Q: A leucine on one of the target's helices meets the binder's strands at this site. The target is a DUF2310 family Zn-ribbon-containing protein from Gammaproteobacteria, possibly a single domain of it.

Target sequence: MSSYDKLRPWTEIENCDCKEITSIVLVDILTDNPIHCFNCKNEIDPEFLKLDQKLVDDIASWYGVFQSLYNLWLNSGEYEEYAKEKLTNKNSQVNVEGMSVAKRLSAYYPSYYWWFSDTDDGELIYCPNCAKKLDPNVKYGTGKCEACNVVV

Starting minibinder, 94 residues: MEYKVRFKAYKYNPETDKVRALGKGALTISEEELIELLSKSGEGNLIIHLVRVTNKDTGEEVESGYSVYADVPLSDLNLSQSEAVKLIKEKVLK

Co-folded model of the target and the binder:
Amino acid sequence: MSSYDKLRPWTEIENCDCKEITSIVLVDILTDNPIHCFNCKNEIDPEFLKLDQKLVDDIASWYGVFQSLYNLWLNSGEYEEYAKEKLTNKNSQVNVEGMSVAKRLSAYYPSYYWWFSDTDDGELIYCPNCAKKLDPNVKYGTGKCEACNVVV
Amino acid sequence: MEYKVRFKAYKYNPETDKVRALGKGALTISEEELIELLSKSGEGNLIIHLVRVTNKDTGEEVESGYSVYADVPLSDLNLSQSEAVKLIKEKVLK
Repeated sequence: MSSYDKLRPWTEIENCDCKEITSIVLVDILTDNPIHCFNCKNEIDPEFLKLDQKLVDDIASWYGVFQSLYNLWLNSGEYEEYAKEKLTNKNSQVNVEGMSVAKRLSAYYPSYYWWFSDTDDGELIYCPNCAKKLDPNVKYGTGKCEACNVVV
Repeated sequence: MEYKVRFKAYKYNPETDKVRALGKGALTISEEELIELLSKSGEGNLIIHLVRVTNKDTGEEVESGYSVYADVPLSDLNLSQSEAVKLIKEKVLK
């Protein structure tokens, strides 16, 4: 069993069929694969991208923690604020590791890290990592920070 | 009276018989908007699964764990997660 099996797109889900992939976003939507096409938004099989298997393992490890926190925020009243704090804090382990694996992924394709926000808090105007003003002219999300390769 | 709705959203494509996850998120909505949301039924390409609905003033939970359906053109559903939240407010709620 290869590392790719940890992140394979489900057969019932639309997969990226773009002829040319130009950039990637790491994002928690609903499945076990965080690797998405920036343009069509669909999941990409990491084997199709020829990713190093150690990188795939590290993405899967990061994503397991991210998903757990997101599910606590979504489902748990008691742990909701704890999860929100960890998901929004630039110094939390989940975001430090997420930014790190996104940077390593950028050796293959330009890669963006989707930064969690509580949609009740309103739209982000500033990058949660560097505080620079977000660029609203994006193909994915509602804003990006090109300096940090973050999307929101 | 306001409610916090936590949801998962999917696109259903009847031509391919496939779903695509659009995202998960939360919205604070009025009681009037909640009534509108809960009145959605039948068929539609936008599936909104209600994970939790809580009264923000009392903390009391409204029954959830079921899905509602909105008739939104498939061309409007090629969205990122953040955009899906905005679409729900703009096209599903009044």

How do they fit together?

A: Every structure and outcome here is a model's prediction, not a laboratory measurement. The binder's strands cover that leucine, target Leu74, along with target Leu30, and offer basic side chains to target Asp28, Glu80, Asp118 and Asp120. Binder Ser80 and Gln81 reach target Tyr140 and Trp114. Each step edits the baseline, the best design so far, and is compared with it.

Q: Would p.Arg6Pro + p.Tyr10Gln + p.Arg52Lys be a gain or a loss for binding?

A: A large predicted loss. In the baseline, these strand residues touch target Leu74, Leu30 and Asn75 respectively, and binder Arg6 pairs with target Glu80. The variant cannot be placed reliably. Proline may disrupt the first strand, though its effect is not isolated.

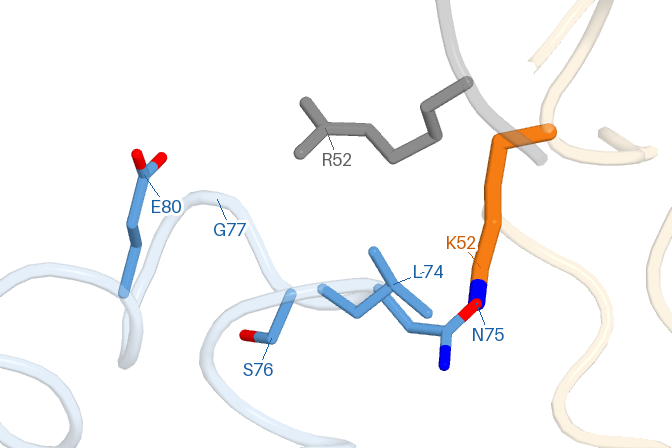
The p.Arg52Lys edit, overlaid on the earlier pose, with the old side chain gray, the new one orange, and target residues including Asn75 and Glu80 blue. Each close-up shows one of several predicted models, with close polar atoms joined by dashes; the text follows the consensus of the predictions, so the two can differ.

Q: How does p.Leu87Phe, in the second helix, alter recognition of the target?

A: Predicted recognition improves, and this becomes the baseline. Neither side chain keeps a steady hold on the target, so the contacts do not explain the gain.

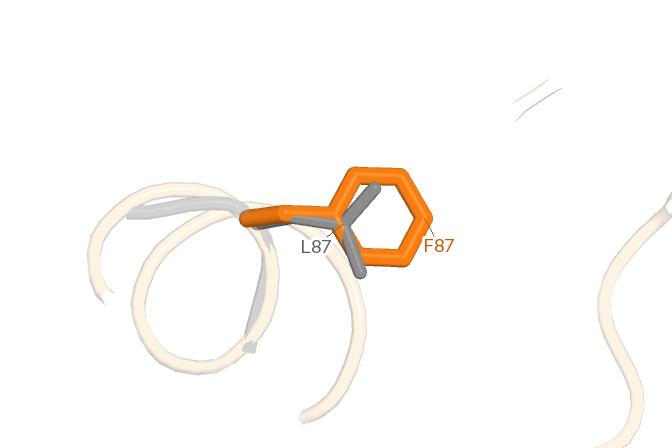
The p.Leu87Phe edit, with no target residue near enough to draw.

Q: Does p.Lys24Ser undermine what the baseline does well?

A: No, it is predicted to keep pace, and the baseline stays. On the second strand, serine gives up lysine's contacts with target Asp28 and Leu30, but retains target Leu74 and adds a hydrogen bond to target Tyr70, which may compensate.

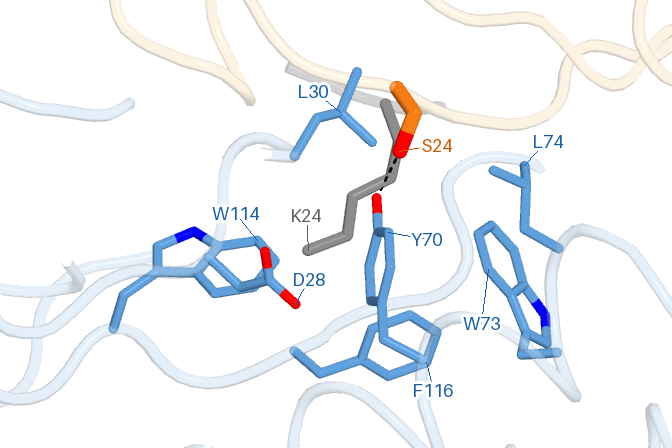
The p.Lys24Ser edit with target Asp28, Leu30, Tyr70 and Leu74.

Q: Is p.Ala9Lys + p.Gln81Pro + p.Lys86Glu favourable for binding?

A: No, strongly unfavourable in the model. In the binder's second helix, Pro81 still touches target Ile29 and Trp114 but loses glutamine's hydrogen bond to the target Asp28 backbone. Reversing the charge at binder position 86 removes a salt bridge to target Glu123, while position 9 makes no steady contact either way. The lost polar contacts may share the blame.

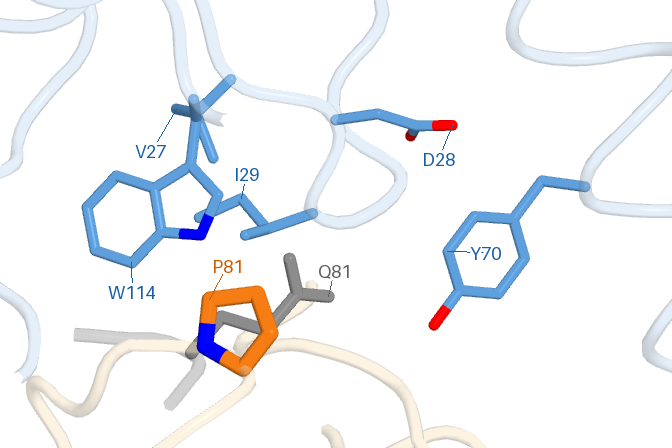
The p.Gln81Pro edit with target Asp28, Ile29 and Trp114.

Q: Verdict on p.Thr28Ile + p.Gln81Met + p.Ser82Thr?

A: Detrimental, by prediction. Binder Ile28, on the second strand, trades hydrogen bonds to target Asp120 for packing, and binder Met81 loses the bond to target Asp28. Binder Thr82 settles against target Thr142. Nonpolar contact seems a poor substitute for those bonds.

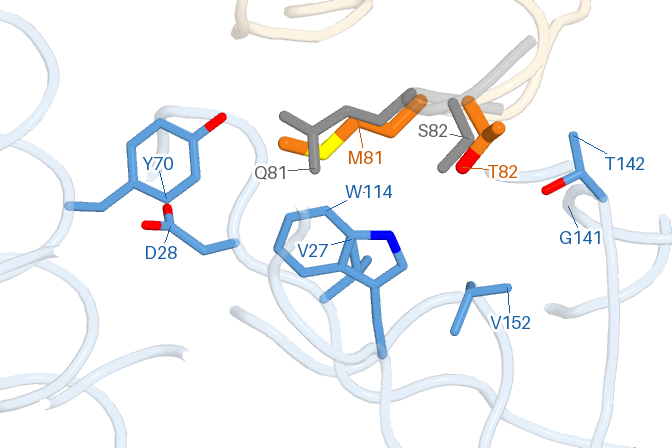
The p.Gln81Met + p.Ser82Thr edits with target Asp28, Trp114 and Thr142.

Q: Would p.Arg6Val + p.Val51Tyr + p.Ser80Trp be a gain or a loss?

A: A large computed loss. Binder positions 6 and 51 both let go of target Leu74 and their other partners. In the loop, binder Trp80 leaves target Tyr140 and Gly141 for a patch including Ile29, His36 and Trp114, and the binder moves. The bulky ring may be accommodated at the strands' expense.

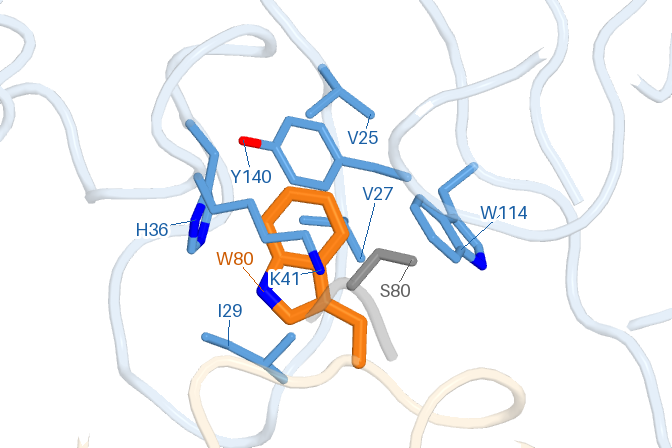
The p.Ser80Trp edit with target Ile29, His36, Trp114 and Tyr140.

Q: How does p.Arg6Lys alter recognition?

A: Predicted recognition is essentially unchanged, so arginine stays. Lysine preserves the salt bridge to target Glu80, the hydrogen bond to the target Trp73 backbone and the contact with target Leu74. One long, basic side chain apparently stands in for another.

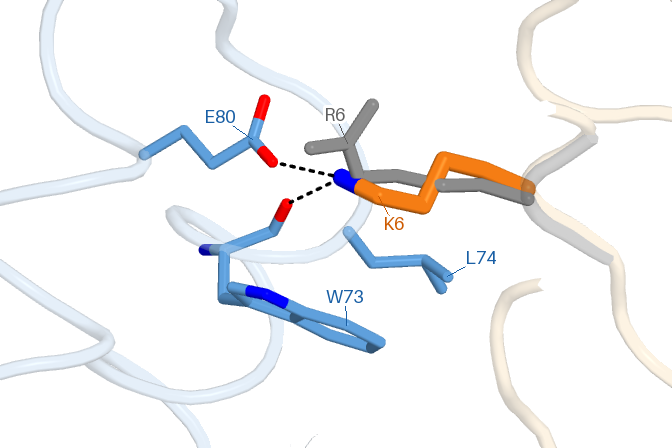
The p.Arg6Lys edit with target Trp73, Leu74 and Glu80.

Q: Does p.Tyr69Trp, on the fourth strand, undermine the baseline?

A: No, it keeps pace in the model, without being adopted. Tyrosine rests against target Met1, whereas tryptophan finds no lasting partner, suggesting that this contact matters little.

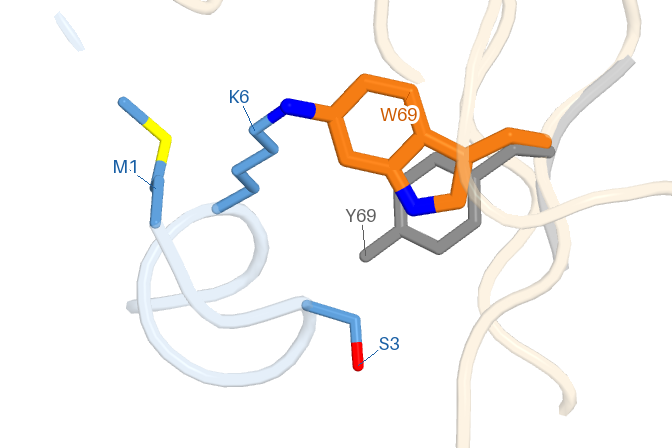
The p.Tyr69Trp edit with target Met1, Ser3 and Lys6.

Q: Is the loop edit p.Leu77Asn favourable?

A: Yes, strongly favourable by prediction, and it joins the baseline. Leucine has no steady partner, but asparagine's amide hydrogen-bonds to target Glu14. Neighbouring binder Asn78 gains contacts with target Ile29 and the Lys41 backbone, although binder Ser80 and Gln81 shed some of theirs. The benefit may come from the whole loop resettling.

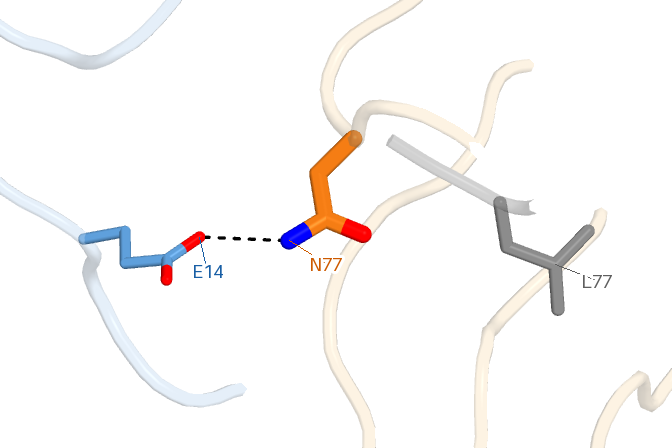
The p.Leu77Asn edit with target Glu14, the old binder overlaid on the new pose.

Q: Verdict on p.Lys8Gly + p.Val51Ala + p.Asp76Ser?

A: Detrimental in the model. Binder Lys8 lies across target Leu30 and Leu74, while glycine only grazes Leu30. Binder Ala51 keeps target Leu74 but loses Asn75, and binder Ser76 adds only faint loop contacts. Shorter strand side chains probably cover the target's leucines less well.

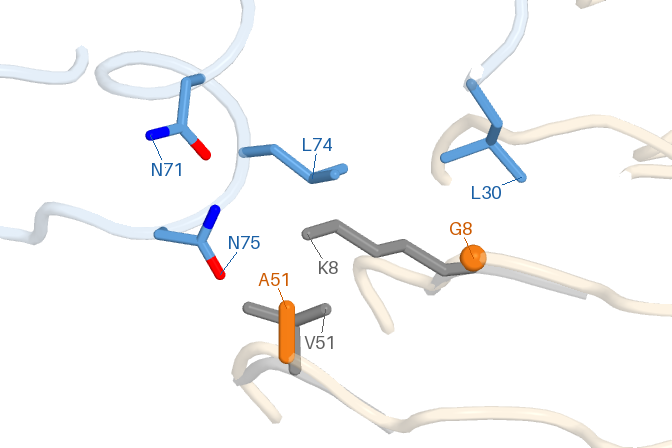
The p.Lys8Gly + p.Val51Ala edits with target Leu30, Leu74 and Asn75.

Q: Would p.Ala9Pro + p.Val19Arg + p.Leu79His be a gain or a loss?

A: A large predicted loss. On the second strand, binder Val19 touches target Pro9 and Thr11 and pairs backbone to backbone with target Glu12; arginine merely brushes that stretch. Binder His79 gains packing on target Lys41 and Tyr140. The lost pairing, or a proline distorting the first strand, could outweigh that.

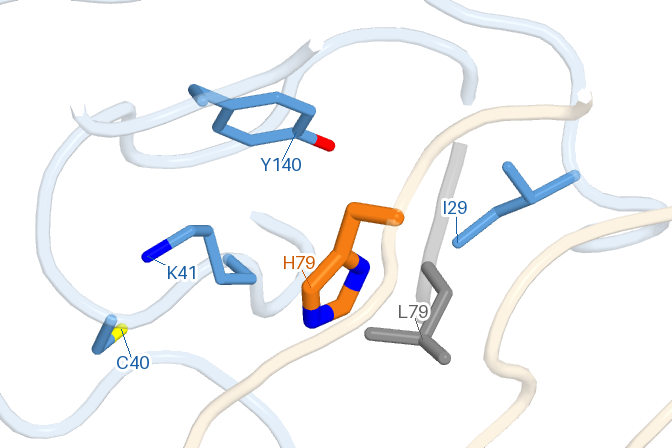
The p.Leu79His edit with target Ile29, Lys41 and Tyr140.

Q: How does p.Glu83Arg, in the second helix, alter recognition?

A: Modelled recognition worsens sharply. Both side chains hydrogen-bond to the target Gly141 backbone, but only glutamate forms a salt bridge with target Lys41. A positive charge near that lysine probably costs more than the new contact with target Thr142 returns.

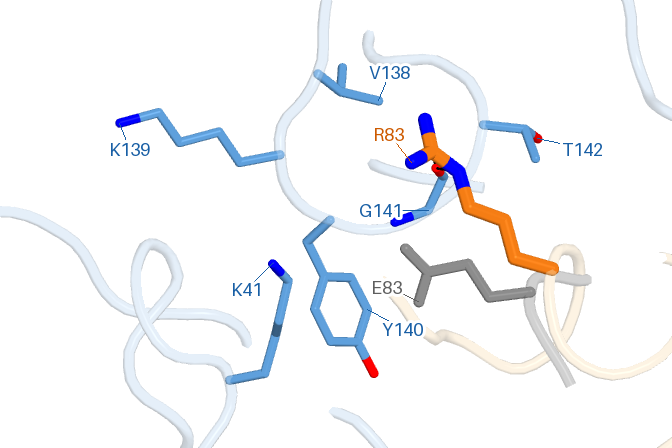
The p.Glu83Arg edit with target Lys41, Gly141 and Thr142.

Q: Does p.His49Asp + p.Val51Ser + p.Asn78Ser undermine the baseline?

A: Yes, severely, according to the prediction. Binder Asn78 nestles against target Ile29, His36 and Lys41 and hydrogen-bonds to Lys41, Asn42 and Tyr140; serine retains only packing on Lys41. On the binder's third strand, position 49 loses target Asp5, and Ser51 exchanges packing on target Leu74 and Asn75 for a hydrogen bond to Asn75. The dismantled loop network is a plausible cause, though not an isolated one.

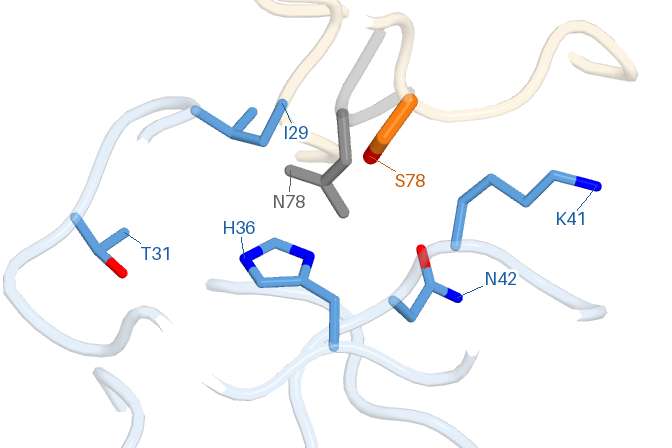
The p.Asn78Ser edit with target Ile29, His36, Lys41 and Asn42.

Q: Is p.Lys4Arg, on the first strand, favourable?

A: No, it is predicted to be unfavourable. Arginine keeps the salt bridges to target Asp118 and Asp120 and adds one to target Glu80. However, packing on Asp120 disappears, as do contacts from other binder residues to target Trp73, Asn75 and Trp114. The broader charged group may unsettle the surrounding fit.

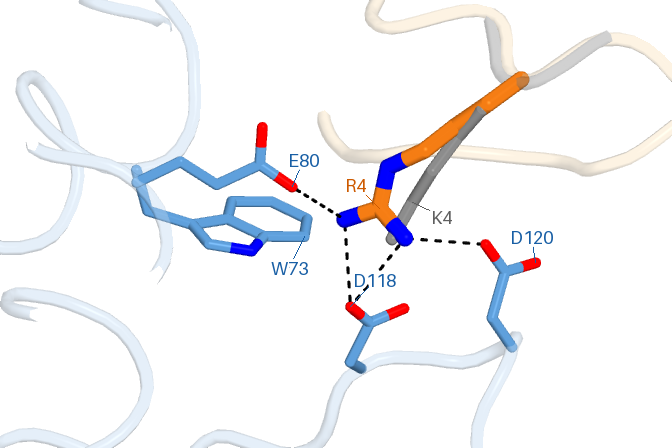
The p.Lys4Arg edit with target Glu80, Asp118 and Asp120.

Q: Verdict on p.Asp76Tyr + p.Leu79Val + p.Gln81Glu?

A: Highly detrimental in the model. Binder Glu81 keeps the hydrogen bond to target Tyr70 but loses target Trp114 and the bond to the Ser117 backbone, perhaps because glutamate lacks glutamine's hydrogen-bond donor. Binder loop positions 76 and 79 make little or no contact before or after, but could affect the loop's shape.

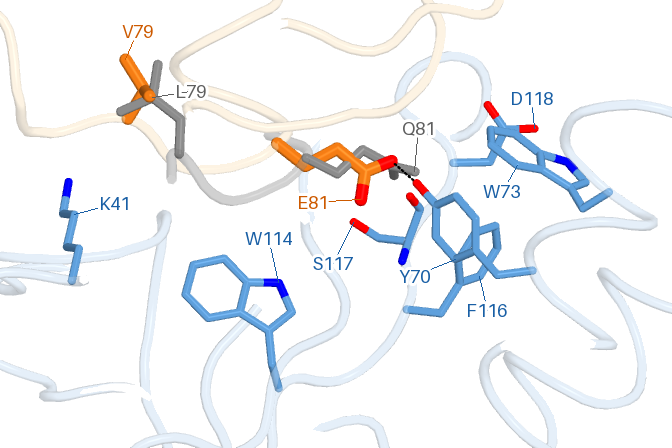
The p.Leu79Val + p.Gln81Glu edits with target Lys41, Tyr70, Trp114 and Ser117.

Q: Would p.Arg6His + p.Ile47Tyr + p.Gly65Asn be a gain or a loss?

A: A predicted gain, and all three enter the baseline. Binder His6 keeps arginine's contacts with target Trp73 and Leu74, adds packing on Trp73, and replaces the salt bridge to target Glu80 with a hydrogen bond. On the third strand, binder Tyr47 reaches target Trp10, where isoleucine has no steady contact. Binder position 65 remains unengaged. Added aromatic contact may help, but no single edit can be credited.

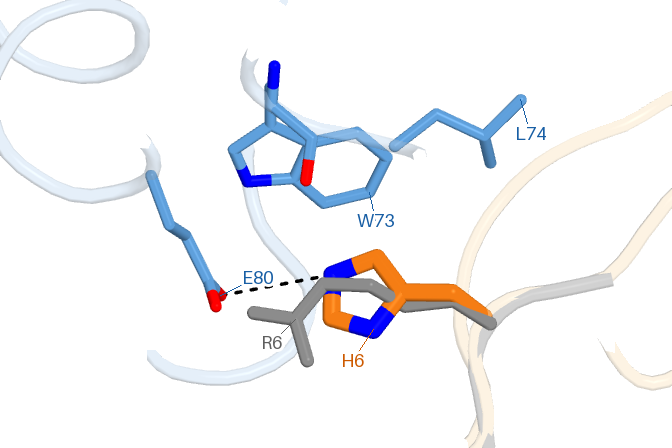
The p.Arg6His edit with target Trp73, Leu74 and Glu80.

Q: How does p.Ala21Leu, on the second strand, alter recognition?

A: Predicted recognition worsens. Leucine still touches target Leu30, and its backbone gains a hydrogen bond to target Thr11. Yet binder Tyr10 loses target Thr11 and binder Lys24 loses target Leu30, so the extra bulk may displace its neighbours.

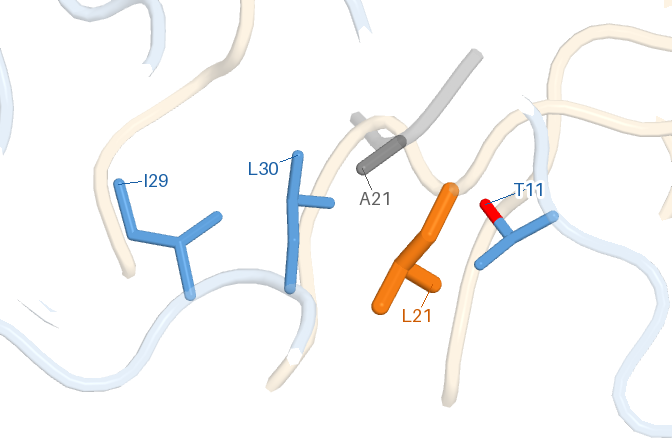
The p.Ala21Leu edit with target Thr11, Ile29 and Leu30.

Q: Does p.Ser80Glu undermine the baseline?

A: Yes, severely in the model. Binder Ser80 lies against target Tyr140 and bonds to it through its own backbone. Glutamate abandons this for a salt bridge with target Lys41; the binder shifts, and its Asn78 loses contacts with target Lys41 and Asn42. The new charge pair appears to pull the loop out of place.

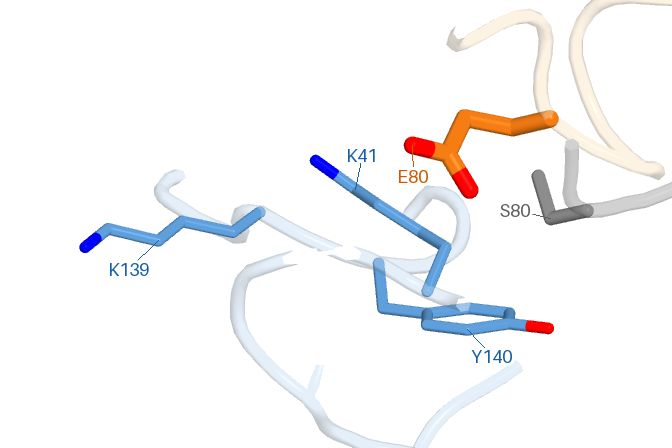
The p.Ser80Glu edit with target Lys41, Lys139 and Tyr140, the old binder overlaid on the new pose.

Q: Which design comes out best overall?

A: The one carrying p.Arg6His + p.Ile47Tyr + p.Gly65Asn + p.Leu77Asn + p.Leu87Phe. It is predicted to be far better than the start, with a confidently modelled interface.

Final sequence: MEYKVHFKAYKYNPETDKVRALGKGALTISEEELIELLSKSGEGNLYIHLVRVTNKDTGEEVESNYSVYADVPLSDNNLSQSEAVKFIKEKVLK

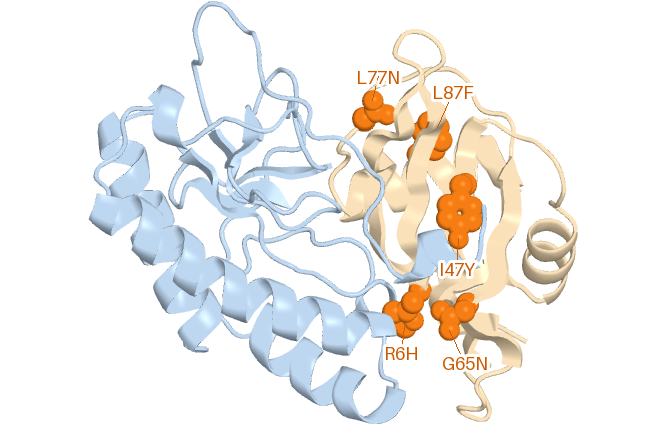
The whole final complex, with the target pale blue, the binder pale orange and the side chains that differ from the start as orange spheres.

Q: What does this target want from a binder?

A: The predictions favour a compact, polar loop leading into the second helix. That means binder Asn77 for target Glu14, binder Asn78 for target Lys41 and Asn42, a small Ser80 against target Tyr140, the Gln81 amide by target Tyr70 and Trp114, and an acidic Glu83 near target Lys41 and Gly141. Binder Phe87 is favoured too, for no evident interface reason.

On the binder's strands, they favour Lys4 facing the acidic patch; histidine, arginine or lysine at position 6 beside target Trp73 and Glu80; and Lys8, Ala21 and Val51 covering target Leu30 and Leu74. Binder Val19 pairs with the target Glu12 backbone, and an aromatic residue at binder position 47 may help by reaching target Trp10.

They disfavour arginine at binder position 4 or 83, leucine at 21 and glutamate at 80. Combined edits also caution against prolines in the strands and against trimming the side chains over the target's leucines. An extra salt bridge is not expected to help if it disturbs the contacts around it.